Side-chain substitutions in a minibinder against TsaE

The target is TsaE from Gammaproteobacteria, a protein involved in making the threonylcarbamoyladenosine modification of tRNA. Its site combines helical segments rich in acidic and aromatic residues with neighbouring strands and loops.

Target sequence: MQKVSFKIEGEAKTVKLGALLSKLCVPLCKELKRSILINLEGDLGAGKTTFSKGFIRACGYDDLVRSPTYTLVEPYEFSDFSVYHFDLYRLVDPEELEYMGIRDYFEKTSVCLIEWPDKAEGLIPEADVIVHFIYSEQKRDVVIESKLLEQSSLEQISEQINK

The starting binder, 63 residues in three helices: PMTAEERRAESRRLAQRILDNLKRGGHGNPLKAARLLNYMHLAFSEANYREFLEIVREARAAQ

This is the structural model for those sequences.
């Protein structure tokens, strides 16, 4: 398990973090020809949705990025990959994941951004990347864990995010 | 207002629409399945929504 920790402040840095992760994960999902699952962890308002918007816009999406809190999933289709943004906050029963067809998204060449992954209660695959947002006094402590990303790639994010 | 029996019958029809949208083979639309599921969640009380989920489970098991 590779890991990096750092601090960020403000919405712009959170957007940039999303963009930096997209630059690693999008080429990797295309190379591996599979889905890359990114769990986004943190309390309400900690930066999960802001990160996701930064990720999606960095892929070249120019329209309004809508939060999936009330729609469960929002798809973003590109020519040779997709991004699927999930918010599981409102799940009543994890079995709903089957009825929303979540496994179909995991079988695509894609990146899945999953907010509130604990609501799945283990019914989704283990994440390839976990981003923890710990909101404290107007700043965020960020921890990124991955078995898929190399330590040097994680350290580059840490070096570039506050530049 | 719907009786419980009428609601269950409607729920079975909607459950089948969800399952039809999850079929493999190029005619499935998992986004539409997710949208239908979410619509039911917003339209029903929590108790009726949980009953709906049981109906979806039953319909799926019968396939």
């Amino acid at each position: 398990m590779q890991k990096v920790s750092f601090k960020i402040e403000g919405e712009a840095k959170t957007v940039k973090l999303g963009a930096l992760l997209s630059k690693l994960c999008v080429p990797l999902c295309k190379e591996l020809k599979r889905s890359i699952l990114i769990n986004l962890e943190g309390d309400l308002g900690a930066g999960k949705t802001t990160f996701s918007k930064g990720f999606i816009r960095a892929c070249g999406y120019d329209d309004l990025v809508r939060s999936p809190t009330y729609t469960l999933v929002e798809p973003y289709e590109f020519s040779d990959f997709s991004v699927y943004h999930f918010d599981l906050y409102r799940l009543v029963d994890p079995e709903e994941l089957e009825y929303m067809g979540i496994r179909d998204y995991f079988e695509k060449t894609s990146v899945c951004l999953i907010e509130w992954p604990d609501k799945a209660e283990g019914l989704i695959p283990e994440a390839d990347v976990i981003v923890h947002f710990i909101y404290s006094e107007q700043k965020r402590d960020v921890v990124i864990e991955s078995k898929l990303l190399e330590q040097s790639s994680l350290e580059q994010i840490s070096e570039q995010i506050n530049k | 207002p719907m009786t419980a029996e009428e609601r269950r019958a409607e729920s079975r029809r909607l459950a089948q629409r969800i399952l039809d949208n999850l079929k493999r083979g190029g005619h499935g639309n998992p986004l539409k399945a997710a949208r239908l599921l979410n619509y039911m969640h917003l339209a029903f009380s929590e108790a009726n929504y949980r009953e709906f989920l049981e109906i979806v489970r039953e319909a799926r098991a019968a396939q």

All structures and changes in binding here come from prediction, not measurement. Each round makes substitutions in the current lead, the best design so far.

Round 1 tries H27V+N38D in the binder's second helix. His27 has no steady target contact, while Asn38 hydrogen-bonds to the backbone of target Tyr70 and rests against Thr71. Given this pair, the variant is expected to fall far short of the starting design in binding. No reliable bound arrangement emerges, and the two effects cannot be separated here.

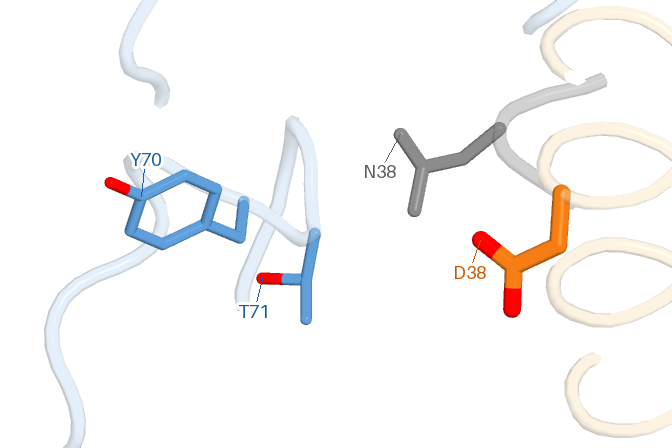
N38D overlaid on the earlier pose, with the old side chain gray, the new one orange, and target Tyr70 and Thr71 blue. These views use one predicted model apiece and draw its polar contacts as dashes; the text counts only contacts that most of the models share.

Round 2 makes N38D alone, at the same contact with target Tyr70 and Thr71. It makes the binder bind far worse in the prediction. The complex is again uncertain, so contacts offer no explanation, but this substitution is enough to harm the starting design.

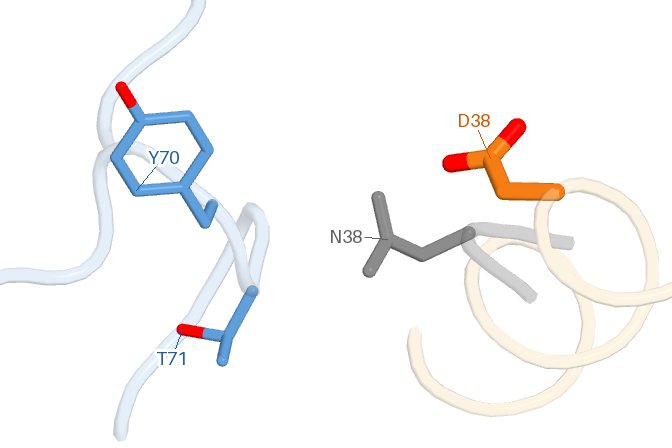
N38D overlaid on the earlier pose, beside target Tyr70 and Thr71.

Round 3, I18V+N38H, puts histidine at that position and shortens first-helix Ile18, which touches target Tyr99. Against the current lead, the variant is predicted to bind far more weakly. It has no convincing placement, and either substitution could be responsible.

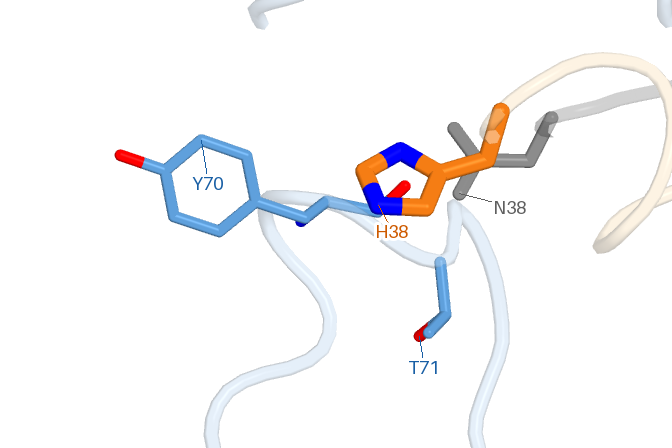
N38H beside target Tyr70 and Thr71.

Round 4, R60K, replaces a third-helix arginine that forms a salt bridge with target Glu98. The variant's modelled grip is much looser, and its position is unresolved. Since lysine keeps the charge, arginine's reach or broader hydrogen-bonding group may matter.

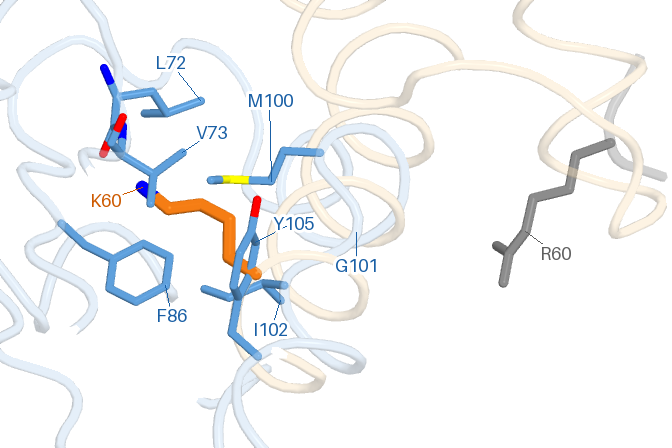
R60K overlaid on the earlier pose, with target residues including Phe86, Met100 and Tyr105.

Round 5, L37F, changes a second-helix leucine lying against target Glu96 and Tyr99. The computed outcome is a large loss in binding. There is no dependable complex to inspect, but a rigid ring may fit poorly in leucine's space.

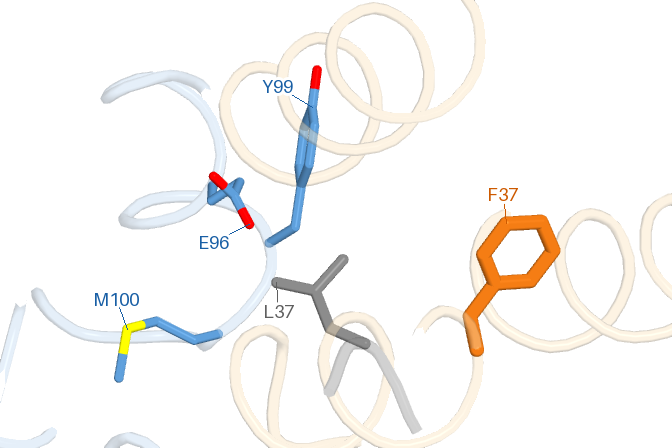
L37F overlaid on the earlier pose, near target Glu96, Tyr99 and Met100.

Round 6, still on the starting design, tries N38D+A43R in the second helix. Asn38 meets target Tyr70 and Thr71, whereas Ala43 has no lasting partner on TsaE. With both introduced, predicted affinity rises sharply, and the variant becomes the current lead.

Binder Asp38 touches target Thr71, hydrogen-bonds to the Leu72 backbone and forms a salt bridge with Arg90. Among other shifts, binder Arg24 pairs with target Asp104 and Glu107, while binder Arg35 loses its bond to the target's Thr71 backbone. Arg43 makes no steady contact, yet it is the only difference from round 2. It may offset the added negative charge near an acidic site, or stabilize the helix. The contacts do not settle this, and A43R is never tested alone.

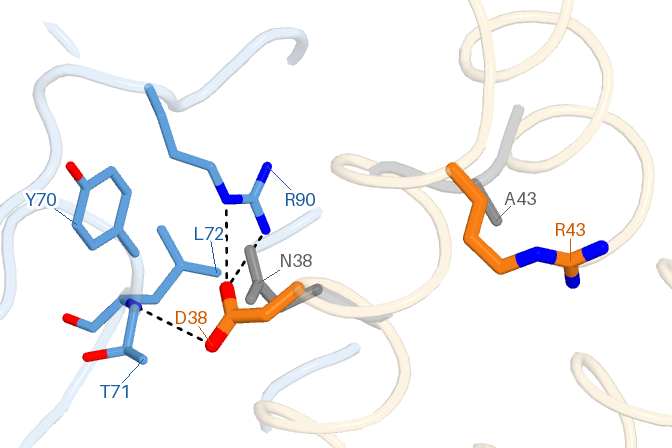
N38D+A43R with target Tyr70, Thr71, Leu72 and Arg90.

Round 7 makes Y49R+L53Y in the third helix. Tyr49 hydrogen-bonds to target Arg90 and Glu96 and touches Val92, while binder Leu53 lies against target Glu96 and Tyr99. Given these substitutions, binding is expected to fall well below that of the current lead. No clear binding mode appears; disrupted packing is plausible, but neither change is isolated.

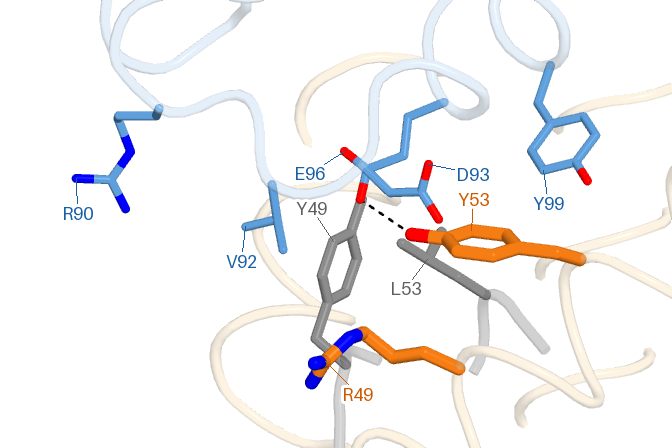
Y49R+L53Y near target Arg90, Val92, Glu96 and Tyr99.

Round 8, L37I, reshapes the binder leucine that now touches target Tyr99 and Met100. It makes predicted binding far worse. Ile37 keeps only the tyrosine contact, and binder Leu31 loses its backbone hydrogen bond to target Tyr105. Together with L37F, this suggests that leucine's shape matters beyond its hydrophobicity.

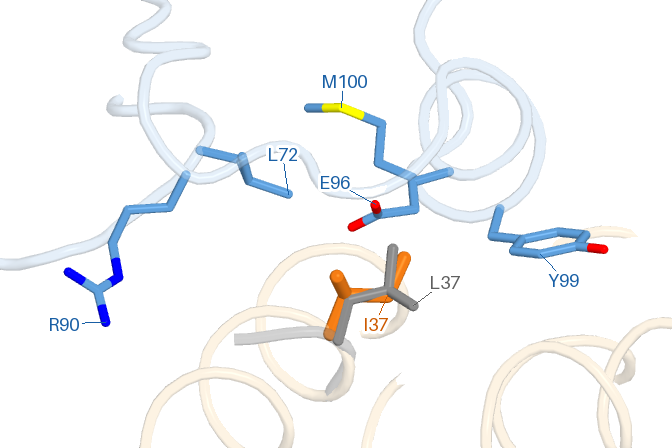
L37I near target Leu72, Tyr99 and Met100.

Round 9, P30S, replaces a proline early in the second helix that sits against target Asp104 and Tyr105. Compared with the current lead, the variant is predicted to bind more tightly, and it is carried forward. Ser30 keeps those contacts and hydrogen-bonds to target Asp104 and the Gly101 backbone, which proline's side chain cannot do and which probably explains the gain. Binder His27 also settles against target Tyr105 and Lys108, although binder Arg24 loses its salt bridges.

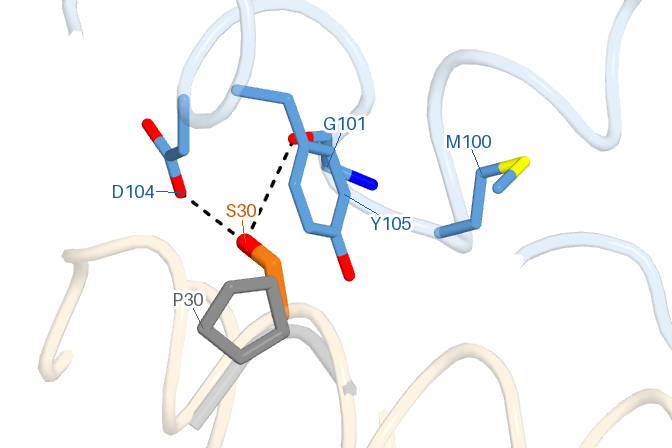
P30S with target Met100, Gly101, Asp104 and Tyr105.

Round 10 tries H27W+R35L in the second helix. His27 touches target Tyr84, Tyr105 and Lys108; binder Arg35 bonds to the target's Val73 backbone and pairs with Glu74. The variant's computed grip is far looser than before. Trp27 additionally reaches target Pro75, Glu77 and Asp104, but binder Leu35 makes no stable contact. Losing arginine's polar bonds may be the cost, though tryptophan could also contribute.

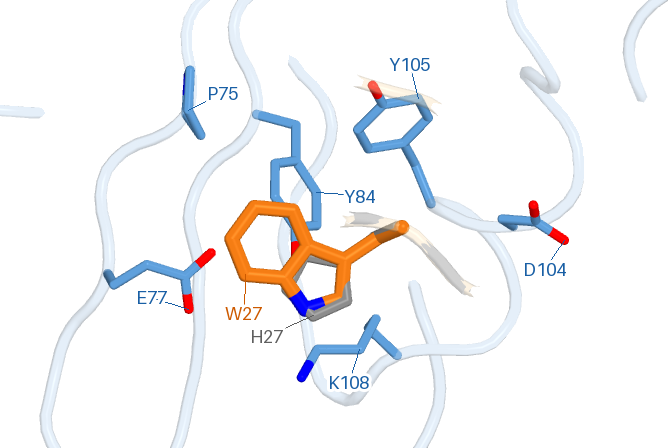
H27W among target Pro75, Glu77, Tyr84, Asp104, Tyr105 and Lys108.

Round 11, I18V+L31V, shortens two binder side chains. Ile18 touches target Tyr99, and second-helix Leu31 meets target Pro75 while its backbone bonds to target Tyr105. The predicted outcome is a large loss. Those contacts survive and others appear, including a hydrogen bond from binder His41 to target Arg90, so the contacts do not explain the result. Smaller side chains may simply fill the space less well.

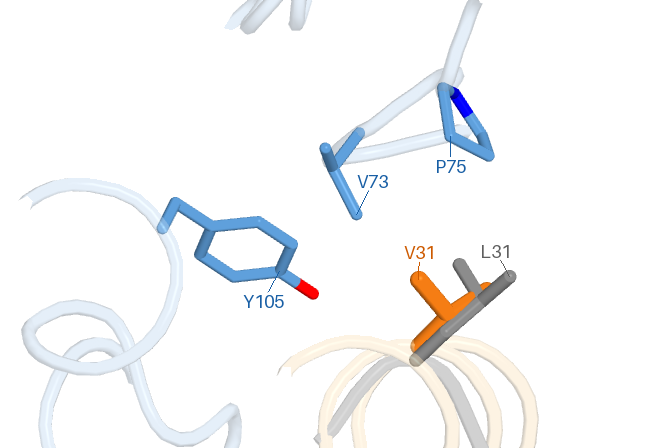
L31V beside target Val73, Pro75 and Tyr105.

Round 12 makes S30L+R50F. Binder Ser30 hydrogen-bonds to target Gly101 and Asp104, and third-helix Arg50 leans on target Val92. With the pair introduced, expected affinity falls steeply, and the binder cannot be placed reliably. Leucine is bulkier than serine and lacks its hydroxyl, a plausible cost that cannot be separated from that of R50F.

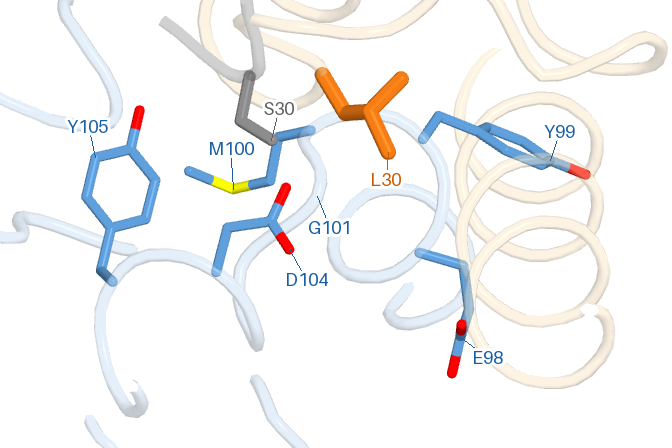
S30L overlaid on the earlier pose, near target Gly101, Asp104 and Tyr105.

Round 13 makes H27V alone, replacing the binder histidine against target Tyr84, Tyr105 and Lys108. Given H27V, the variant is expected to surpass the current lead in binding, and it takes over. Val27 keeps those neighbours and adds target Asp104. A compact nonpolar group may sit better against the tyrosines. Its earlier appearance, in round 1, was confounded by N38D, which was damaging by itself in that background.

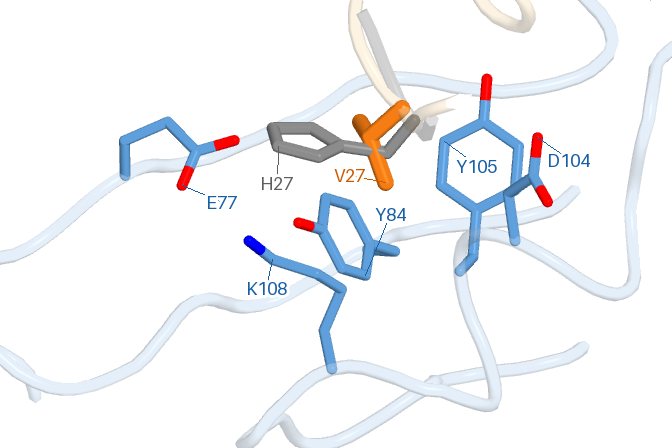
H27V among target Glu77, Tyr84, Asp104, Tyr105 and Lys108.

Round 14, R57Y, replaces a third-helix arginine that forms salt bridges with target Asp93 and Glu95. It makes the binder bind much worse in the prediction. No trustworthy complex results, but a neutral ring probably cannot stand in for a positive charge between these carboxylates.

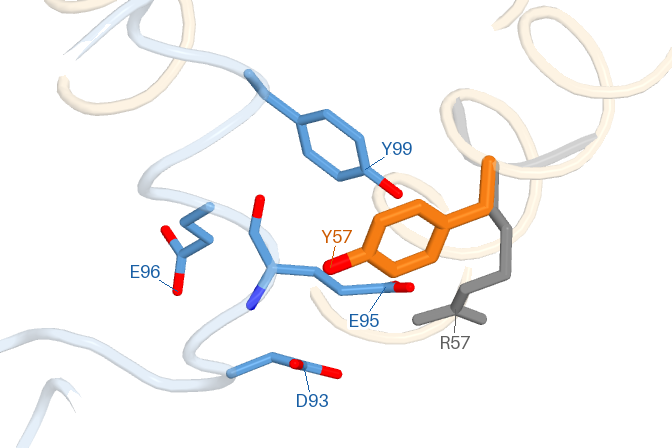
R57Y overlaid on the earlier pose, near target Asp93, Glu95, Glu96 and Tyr99.

Round 15, L22W+R57W, changes that same salt-bridging arginine along with first-helix Leu22, which touches target Tyr99. Set against the current lead, the variant is predicted to bind far more weakly, with no well-defined placement. Loss of the charge would fit round 14, although crowding at binder position 22 is also possible.

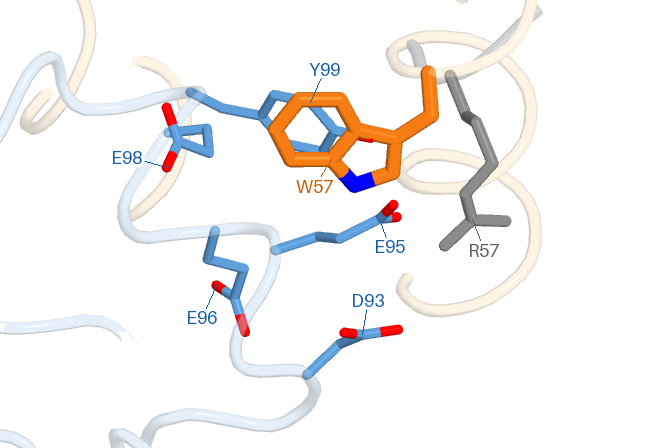
R57W overlaid on the earlier pose, near target Asp93, Glu95, Glu98 and Tyr99.

Round 16 tries L37F+H41Y in the second helix. Leu37 now touches target Leu72, Tyr99 and Met100, and binder His41 rests on target Arg90. The variant's modelled grip is much looser. Binder Tyr41 adds target Tyr70 and Val92, but binder Phe37 retains only target Tyr99, and binder Leu53 and Arg57 lose some packing. A poorly fitting phenylalanine would agree with round 5; the effect of H41Y alone is unknown.

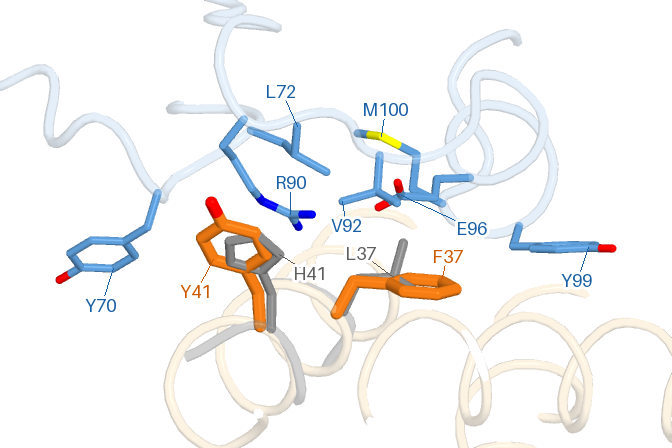
L37F+H41Y with target Tyr70, Leu72, Arg90, Val92, Tyr99 and Met100.

The best design overall comes from round 13 and carries H27V+P30S+N38D+A43R. It is predicted to bind far better than the start, in a confidently modelled complex.

Final sequence: PMTAEERRAESRRLAQRILDNLKRGGVGNSLKAARLLDYMHLRFSEANYREFLEIVREARAAQ

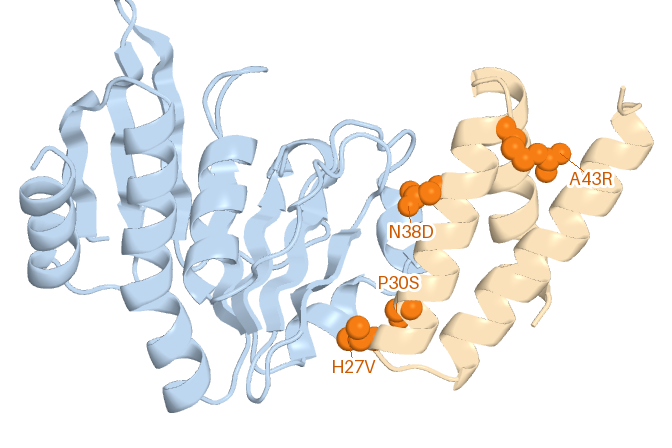
The final complex, with the target pale blue, the binder pale orange and the side chains changed by H27V+P30S+N38D+A43R as orange spheres.

Against TsaE, the predictions favor a closely fitted nonpolar centre. Binder Ile18, Leu22, Leu37, Leu53 and Val56 surround target Tyr99, while binder Ala34 and Leu37 cover target Met100. Near target Asp104 and Tyr105, they favor a compact valine at binder position 27 and a small hydrogen-bonding serine at 30. Around these lie polar partners: binder Arg35 for target Glu74, binder Tyr49 for target Arg90 and Glu96, binder Arg57 for target Asp93 and Glu95, and binder Arg60 beside target Glu98. Binder Asp38 pairs with target Arg90, but is favored only when the binder also carries Arg43.

The predictions argue against phenylalanine or isoleucine at binder position 37, an aromatic ring at 57 and lysine at 60. Evidence against shortening Ile18 and Leu31, enlarging Ser30 or replacing Arg35 is less direct, because those substitutions come only in pairs.